The target is an anti-sigma factor antagonist from Calditrichota, or possibly one domain of it.

Target sequence: MLKIKKSSIDNIGVITLVGKLSGIDCTGTIQEKVKEINSKEKIKNFIVDMAKVKWIDSTGLGELIATLSSVQKQGGNMVLVNIPSPVQSLLKMTNLDQIFDTFNNMDDALAAFNSKKKK

Starting binder sequence: SMTPKEFLEEVRRVIETEKDKEEIEKALRPILDKFFDDNYEYFEKKEDEDPESLLYYYFYTGAMAVGYIYVNLSKEKAREALKGLYKNAQ

In silico complex, binder last:
């Protein structure tokens, strides 16, 4: 079961994922939180904190990809941080590490937005 | 049984020939199902430590991700992602 926590830092939305990013129940869930933050706080840039993600399947990957697309269409960017080793291996093996900007920690992700450069 | 290489070739065919983004997932579904059914023992895992089963899982999950990339981002990015999966095929 996935629990999603939301917050913000310096006009950047922070989405914290806890549990399993898998199964039909995760469809649309991250997109909903991003939409809430965007509409209420006019925030276009997002960090997805994955430190507490225990598992991810193809549905979970689809949710992340769809959320990235939605954020980019609104002129923002979405990056991933604190990716657990099993999830990092999946991203590398599927070549999705070329699709997502990823960082080892929150500070590096925040610095990347301050540099106004995309990696 | 459909091999990972044969599977990726079928995925490539769909990505290269299907013009309707809304139909990509429908076109991929039979290919995904056949790969799963032909290699069912690798997908029945309760064990996350078997390297060969993980490899089959990665090909299956990666092919679905390629479809999502095509639909949500672009055909060009989907092709790039698929190229990476080929490099990981044996």
């Amino acid at each position: 079961m996935l629990k999603i926590k939301k917050s913000s830092i310096d006009n950047i939305g922070v989405i914290t994922l806890v549990g399993k990013l898998s199964g039909i129940d995760c469809t649309g869930t991250i997109q909903e939180k991003v939409k809430e933050i965007n509409s209420k706080e006019k925030i276009k840039n997002f960090i997805v904190d994955m430190a507490k993600v225990k598992w991810i399947d193809s549905t979970g990957l689809g949710e992340l990809i769809a959320t990235l697309s939605s954020v980019q269409k609104q002129g923002g960017n979405m990056v991933l941080v604190n990716i657990p080793s099993p999830v990092q291996s999946l991203l590398k093996m599927t070549n999705l590490d070329q699709i997502f900007d990823t960082f080892n920690n929150m500070d590096d992700a925040l610095a990347a937005f301050n540099s106004k450069k995309k990696k | 049984s459909m091999t990972p290489k044969e599977f990726l070739e079928e995925v490539r065919r769909v990505i290269e020939t299907e013009k309707d983004k809304e139909e990509i997932e429908k076109a991929l579904r039979p290919i995904l199902d056949k790969f799963f059914d032909d290699n069912y023992e690798y997908f029945e895992k309760k064990e996350d430590e078997d390297p060969e089963s993980l490899l089959y899982y990665y090909f299956y999950t990666g092919a679905m991700a390629v479809g999502y990339i095509y639909v949500n981002l672009s055909k060009e990015k989907a092709r790039e992602a698929l190229k990476g999966l080929y490099k990981n095929a044996q």

All structures here are computed, and every effect on binding is a prediction drawn from them rather than a measurement.

## Variant 1: positions 61 and 85

Thr61Tyr + Leu85His is predicted to weaken binding greatly. In the starting design, Thr61 on the binder's third helix rests against target Ser58, and Leu85 on its fourth helix meets target Thr94. The variant yields no reliable model of the complex. Crowding by tyrosine or the polarity of histidine could be responsible, and the starting design remains the working design.

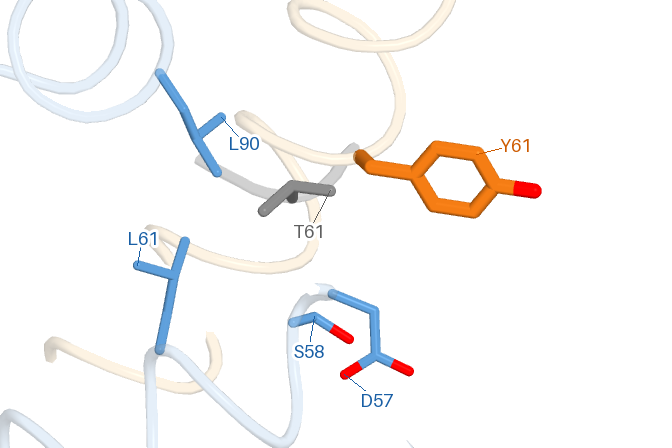
Thr61Tyr beside target Asp57, Ser58, Leu61 and Leu90, with the old side chain gray, the new one orange and target residues blue, as in all close-ups. Only one of the repeated predictions is pictured each time, with dashes for its possible hydrogen bonds; the text follows the consensus of the predictions, so the two can differ.

## Variant 2: positions 69 and 77

Ile69Gln + Lys77Ile is far inferior by the score and is not kept. Binder Ile69, on the third helix, occupies a hydrophobic patch formed by target Ile65, Leu96 and Ile99, while Lys77 on the fourth also touches that Ile99. The variant's placement is uncertain. Glutamine would bring an amide into surroundings with little to satisfy its hydrogen bonds, a plausible but unisolated cause.

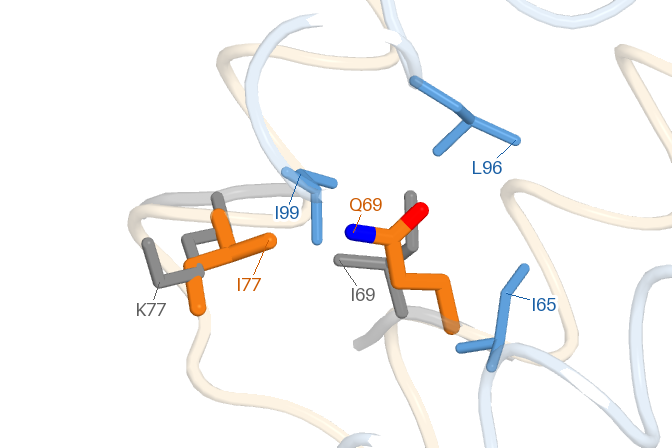
Ile69Gln and Lys77Ile near target Ile65, Leu96 and Ile99.

## Variant 3: positions 69 and 88

With Ile69Tyr + Asn88Glu, the modelled interaction gets much weaker. No dependable binding arrangement emerges, and the pair is dropped. Tyrosine may be too large for the patch that holds binder Ile69. On the binder's fourth helix, Asn88 hydrogen-bonds to the backbone of target Met93, and glutamate lacks its side-chain donor.

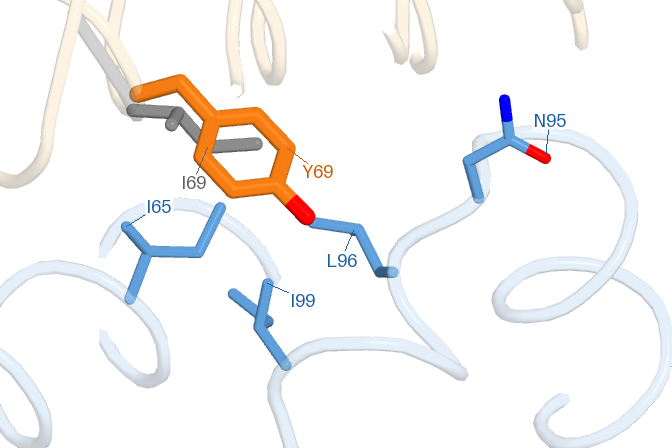
Ile69Tyr among target Ile65, Asn95, Leu96 and Ile99.

## Variant 4: positions 61 and 69

Thr61His + Ile69Tyr is expected to be a much weaker binder, so the working design stands. Rings replace the compact, branched binder side chains that face target Ser58 and the patch around target Ile65. The model cannot settle on a position for this binder, and either ring may be keeping its third helix from lying close.

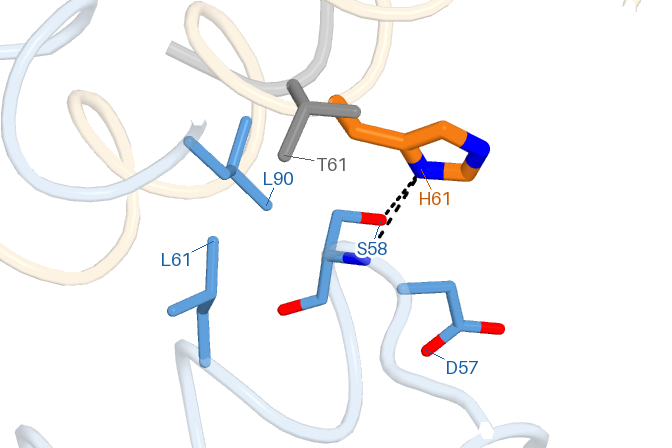
Thr61His with target Asp57, Ser58, Leu61 and Leu90.

## Variant 5: positions 77 and 81

The predicted effect of Lys77Phe + Ala81Phe is strongly negative. On the binder's fourth helix, Lys77 lies against target Ile99, and Ala81 only grazes target Thr94 and Asn95. That light touch suggests spare room, but perhaps less than a phenyl ring needs. No trustworthy complex is available to check this, and neither substitution is retained.

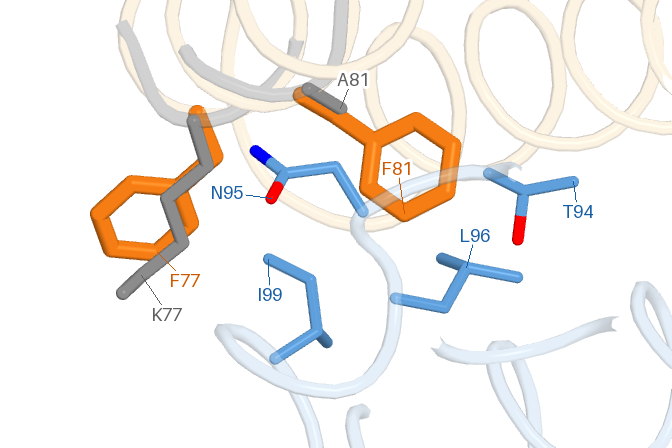
Ala81Phe and Lys77Phe, with the variant laid onto the earlier design's pose, beside target Thr94, Asn95, Leu96 and Ile99.

## Variant 6: positions 61 and 68

Thr61Phe + Tyr68Trp is predicted to weaken binding sharply and is set aside. Tyr68, on the binder's third helix, covers target Gly62 and Ile65, where the glycine lets a ring approach the target helix closely. The variant has no well-defined docking position. Tryptophan may fit poorly, though the result also echoes those of the other variants with a ring at binder position 61.

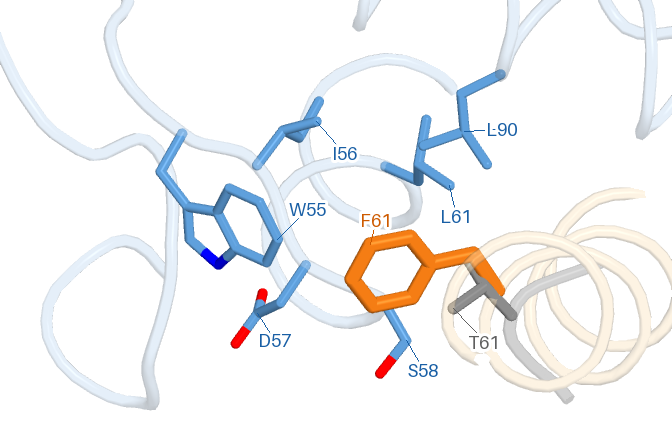
Thr61Phe near target Trp55, Ile56, Asp57, Ser58, Leu61 and Leu90.

## Variant 7: positions 64 and 81

Met64Ile + Ala81Val is superior by the score and becomes the working design. Ile64, on the binder's third helix, keeps methionine's contact with target Ser58. Where binder Ala81 was only in glancing contact, valine presses against target Asn95 and Ile99, and binder Tyr58 also gains a contact with target Thr94. A modest increase in size seems to fill the space at position 81, although Ile64 may share the credit.

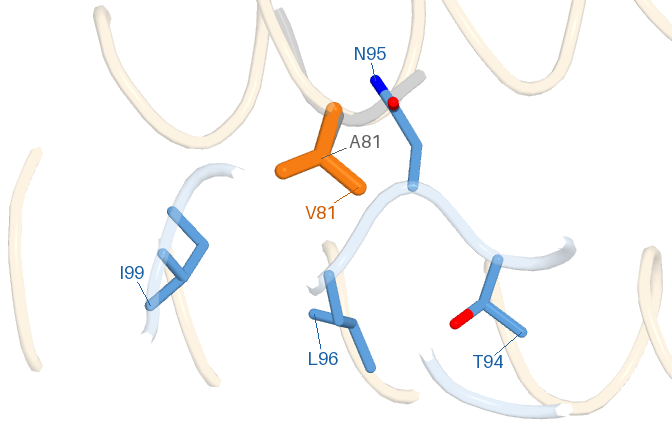
Ala81Val facing target Thr94, Asn95, Leu96 and Ile99.

## Variant 8: positions 47 and 85

Glu47Pro + Leu85Phe is expected to be a stronger binder, and both substitutions are carried forward. Glu47, in a binder loop, has no consistent partner, whereas proline lies against target Trp55; proline rings often sit well on aromatic faces. Binder Phe85 keeps leucine's contact with target Thr94 and extends to Met93.

Elsewhere, binder Phe59 reaches target Met93, binder Ala65 meets target Leu61, and binder Asn88 adds a hydrogen bond to the backbone of target Lys92, while binder Tyr58 loses target Thr94. Broader nonpolar contact is a likely explanation, but it cannot be divided between the substitutions.

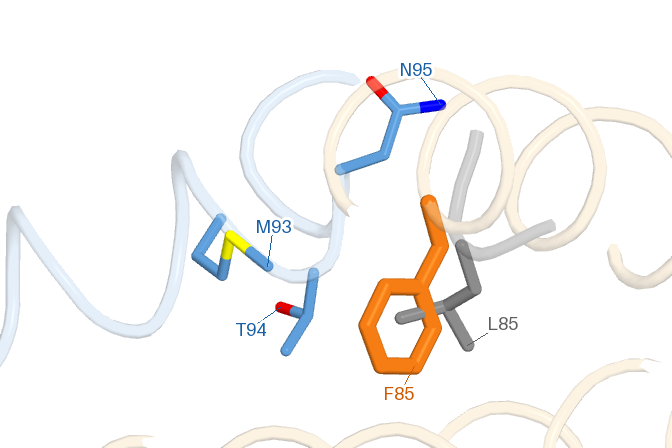
Leu85Phe beside target Met93, Thr94 and Asn95.

## Variant 9: positions 58 and 80

Tyr58Trp + Glu80Arg leaves predicted binding about the same and is not adopted. Tyr58, on the binder's third helix, spans target Ser89, Leu90 and Met93; tryptophan retains only Leu90, which binder Thr61 ceases to touch. Arg80, on the fourth helix, makes a backbone hydrogen bond to target Asn95, which Glu80 only brushes in this comparison. Gains and losses may cancel, and the larger ring brings no wider coverage.

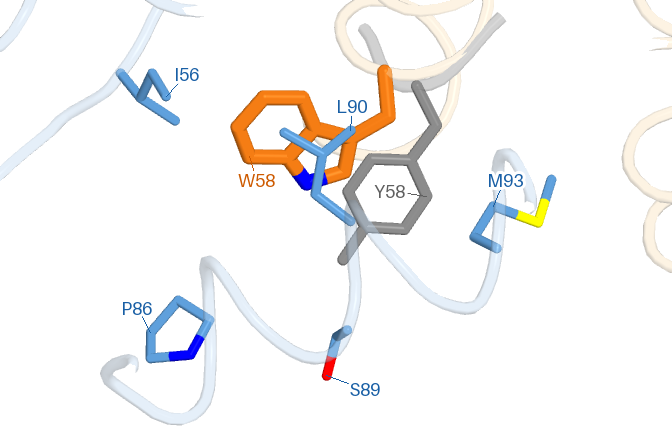
Tyr58Trp with target Ile56, Pro86, Ser89, Leu90 and Met93.

## Variant 10: positions 57 and 69

Tyr57Phe + Ile69Val is predicted to strengthen binding and takes over as the working design. Tyr57, on the binder's third helix, leans on target Trp55 and hydrogen-bonds to the backbone of target Ile56. Phenylalanine gives up that bond but keeps Trp55 and adds contact with target Asp57, so the hydroxyl appears dispensable.

Binder Val69 preserves isoleucine's contacts with target Ile65 and Ile99, and binder Val81 now reaches target Leu96. The smaller side chain at 69 may let the helices settle more snugly, though its effect is not separated from that of Phe57.

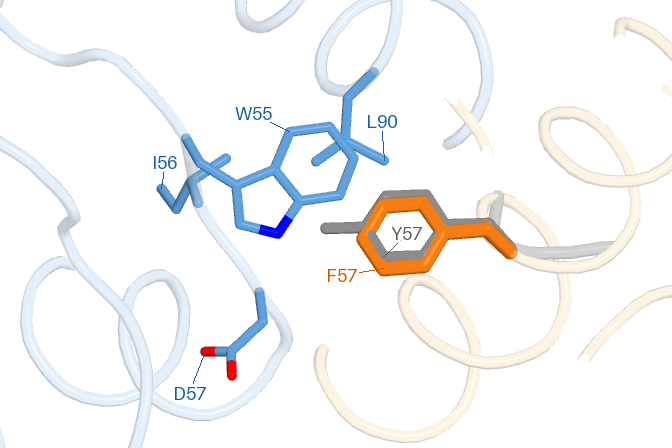
Tyr57Phe near target Trp55, Ile56, Asp57 and Leu90.

## Variant 11: positions 73 and 85

For Leu73Arg + Phe85Leu, the modelled interaction becomes far weaker, and the variant is discarded. Leu73, on the binder's third helix, sits against target Ile65, Ser69 and Ile99, while binder Phe85 covers target Met93 and Thr94. The variant docks differently, with neither new residue in sustained contact. Since the starting design accommodates Leu85, a charge on the largely hydrophobic site at 73 is the likelier cause of the rearrangement.

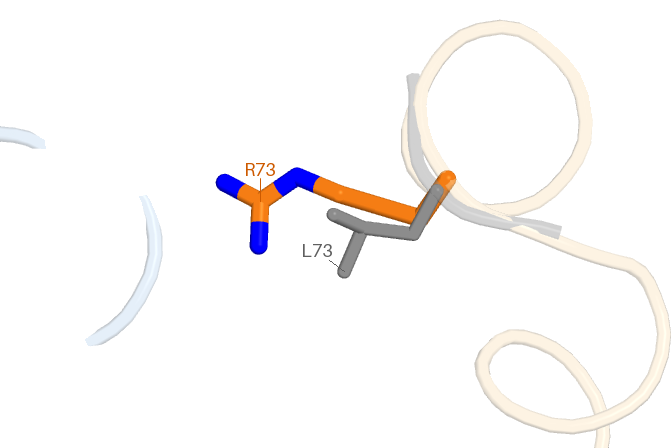
Leu73Arg, with the old binder laid onto the new pose and no target residue close enough to be drawn.

## Variant 12: positions 58 and 68

The predicted effect of Tyr58Glu + Tyr68Asp is roughly neutral, and both tyrosines stay. Binder Glu58 still touches target Leu90 and Met93 but loses Ser89; binder Asp68 keeps target Ile65 but loses Gly62. The contacts do not explain why exchanging these rings for acids costs so little, but neither ring appears essential.

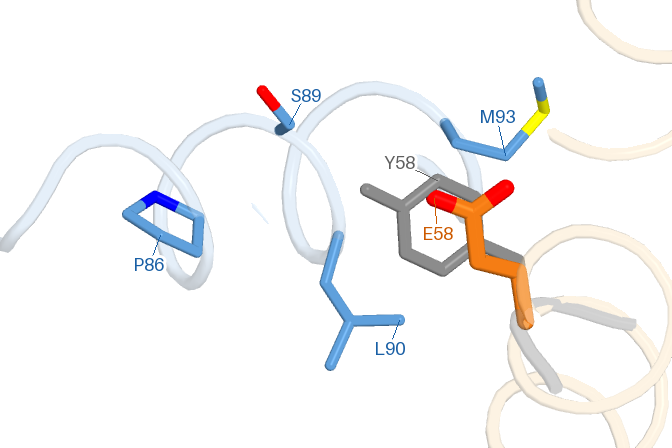
Tyr58Glu beside target Pro86, Ser89, Leu90 and Met93.

## Variant 13: positions 26 and 58

Lys26Ala + Tyr58Glu scores about level with the working design, which is retained. Position 26, on the binder's second helix, makes no lasting target contact with either residue. Binder Glu58 again holds target Leu90 and Met93 without Ser89. Its methylene groups may supply enough nonpolar surface while the carboxylate remains accessible to water.

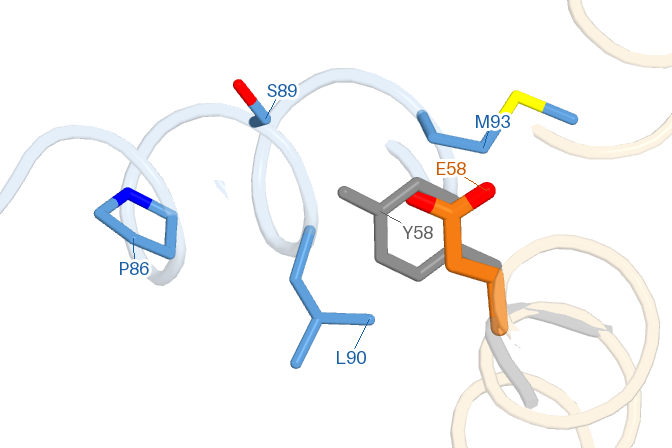
Tyr58Glu with target Pro86, Ser89, Leu90 and Met93 around it.

## Variant 14: positions 5 and 73

Lys5Gln + Leu73Phe is expected to bind about as well as the working design and does not replace it. Position 5, on the binder's first helix, engages the target neither before nor after. Binder Phe73 keeps target Ile65 and Ser69 but trades Ile99 for Leu68, and binder Asn72 picks up target Ile65. The site seems to accept a larger hydrophobic group without rewarding it.

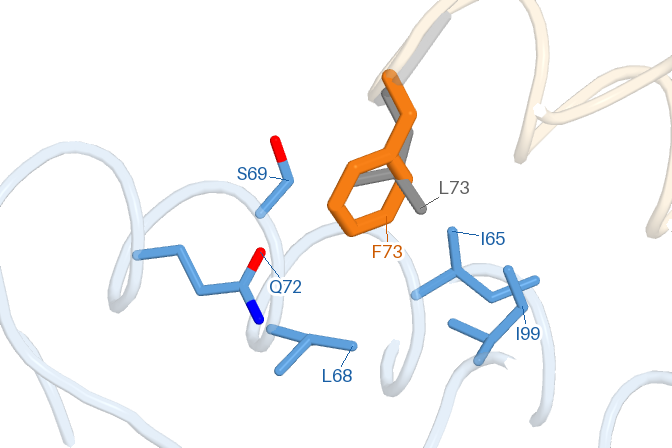
Leu73Phe near target Ile65, Leu68, Ser69, Gln72 and Ile99.

## Variant 15: positions 61 and 69

Thr61Asn + Val69Trp is markedly inferior by the score and is rejected. Binder Thr61 fits against target Ser58 and Leu90, and binder Val69 against target Ile65 and Ile99; the variant cannot be placed with any certainty. Tryptophan probably overfills the site at 69. Asparagine is close to threonine in size but lacks its methyl group and branching next to the backbone, so shape and polarity may matter at 61 as well as bulk.

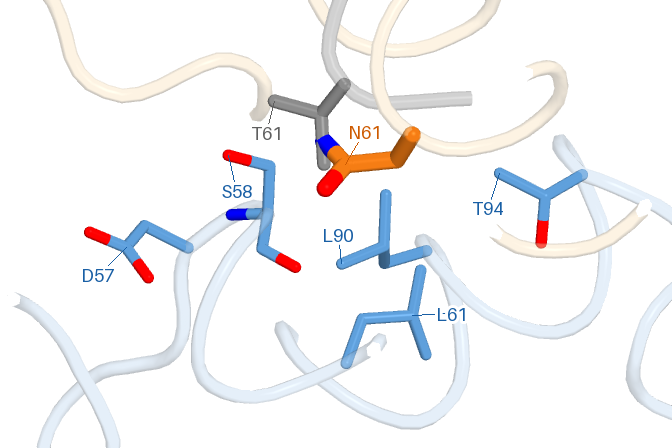
Thr61Asn among target Asp57, Ser58, Leu61, Leu90 and Thr94.

## Variant 16: positions 65 and 73

With Ala65Gly + Leu73Ile, the modelled interaction is essentially unchanged, and so is the working design. Ala65, on the binder's third helix, nestles against target Leu61 and Leu96, whereas glycine only skims these and target Ile65. Binder Ile73 likewise makes only faint contact with leucine's partners and with target Leu68. The looser fit carries no evident predicted cost, which the contacts leave unexplained.

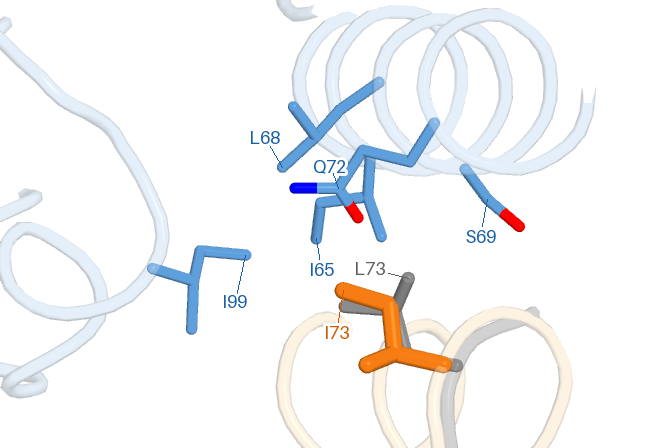
Leu73Ile beside target Ile65, Leu68, Ser69, Gln72 and Ile99.

## Variant 17: positions 59 and 73

Phe59Ala + Leu73Phe is predicted to weaken binding and is not carried forward. Alanine, on the binder's third helix, loses the contact that Phe59 makes with target Met93, and binder Tyr58 parts from target Ser89. Binder Phe73 touches target Ile65, Leu68, Ser69 and Ile99. Because Leu73Phe is neutral alongside Lys5Gln, the loss probably comes from removing the ring at 59.

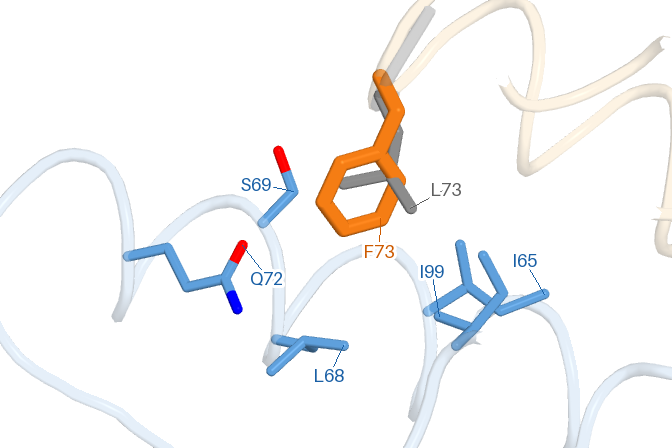
Leu73Phe with target Ile65, Leu68, Ser69, Gln72 and Ile99 drawn.

## What the predictions favor

The best design overall is variant 10, which carries Glu47Pro + Tyr57Phe + Met64Ile + Ile69Val + Ala81Val + Leu85Phe. It is expected to be a much stronger binder than the starting design, and its interface is modelled with confidence.

Final binder sequence: SMTPKEFLEEVRRVIETEKDKEEIEKALRPILDKFFDDNYEYFEKKPDEDPESLLYFYFYTGAIAVGYVYVNLSKEKAREVLKGFYKNAQ

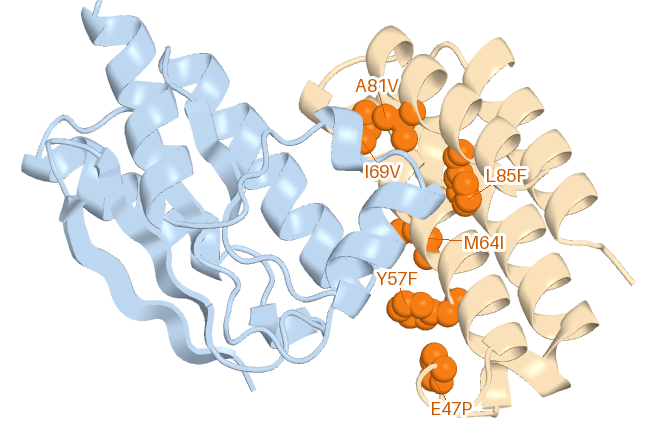
The whole final complex, with the target pale blue, the binder pale orange and side chains that differ from the start as orange spheres.

The predictions favor a mostly nonpolar face on the binder's third and fourth helices, with side chains matched to the available space. The target's Ile65, Leu96 and Ile99 patch suits compact aliphatic residues, valine at binder positions 69 and 81, flanked by an uncharged hydrophobic residue at 73. Target Met93 is served by binder Phe59 and Phe85, and target Trp55 by binder Pro47 and Phe57. Near target Ser58, the favored binder residues are Thr61 and Ile64. Hydrogen bonds complete the interface, from binder Asn88 to the backbone of target Lys92 and Met93, and through backbone contacts linking binder Asn72 to target Ser69 and binder Glu80 and Val81 to target Asn95.

Binder positions 58 and 68 are forgiving, even of acids. The predictions argue against rings or asparagine at 61, glutamine or large aromatics at 69, phenylalanines at 77 and 81 together, arginine at 73, and trimming Phe59 to alanine. Because every substitution comes with a partner, these preferences are inferences from pairs, firmest where several variants agree.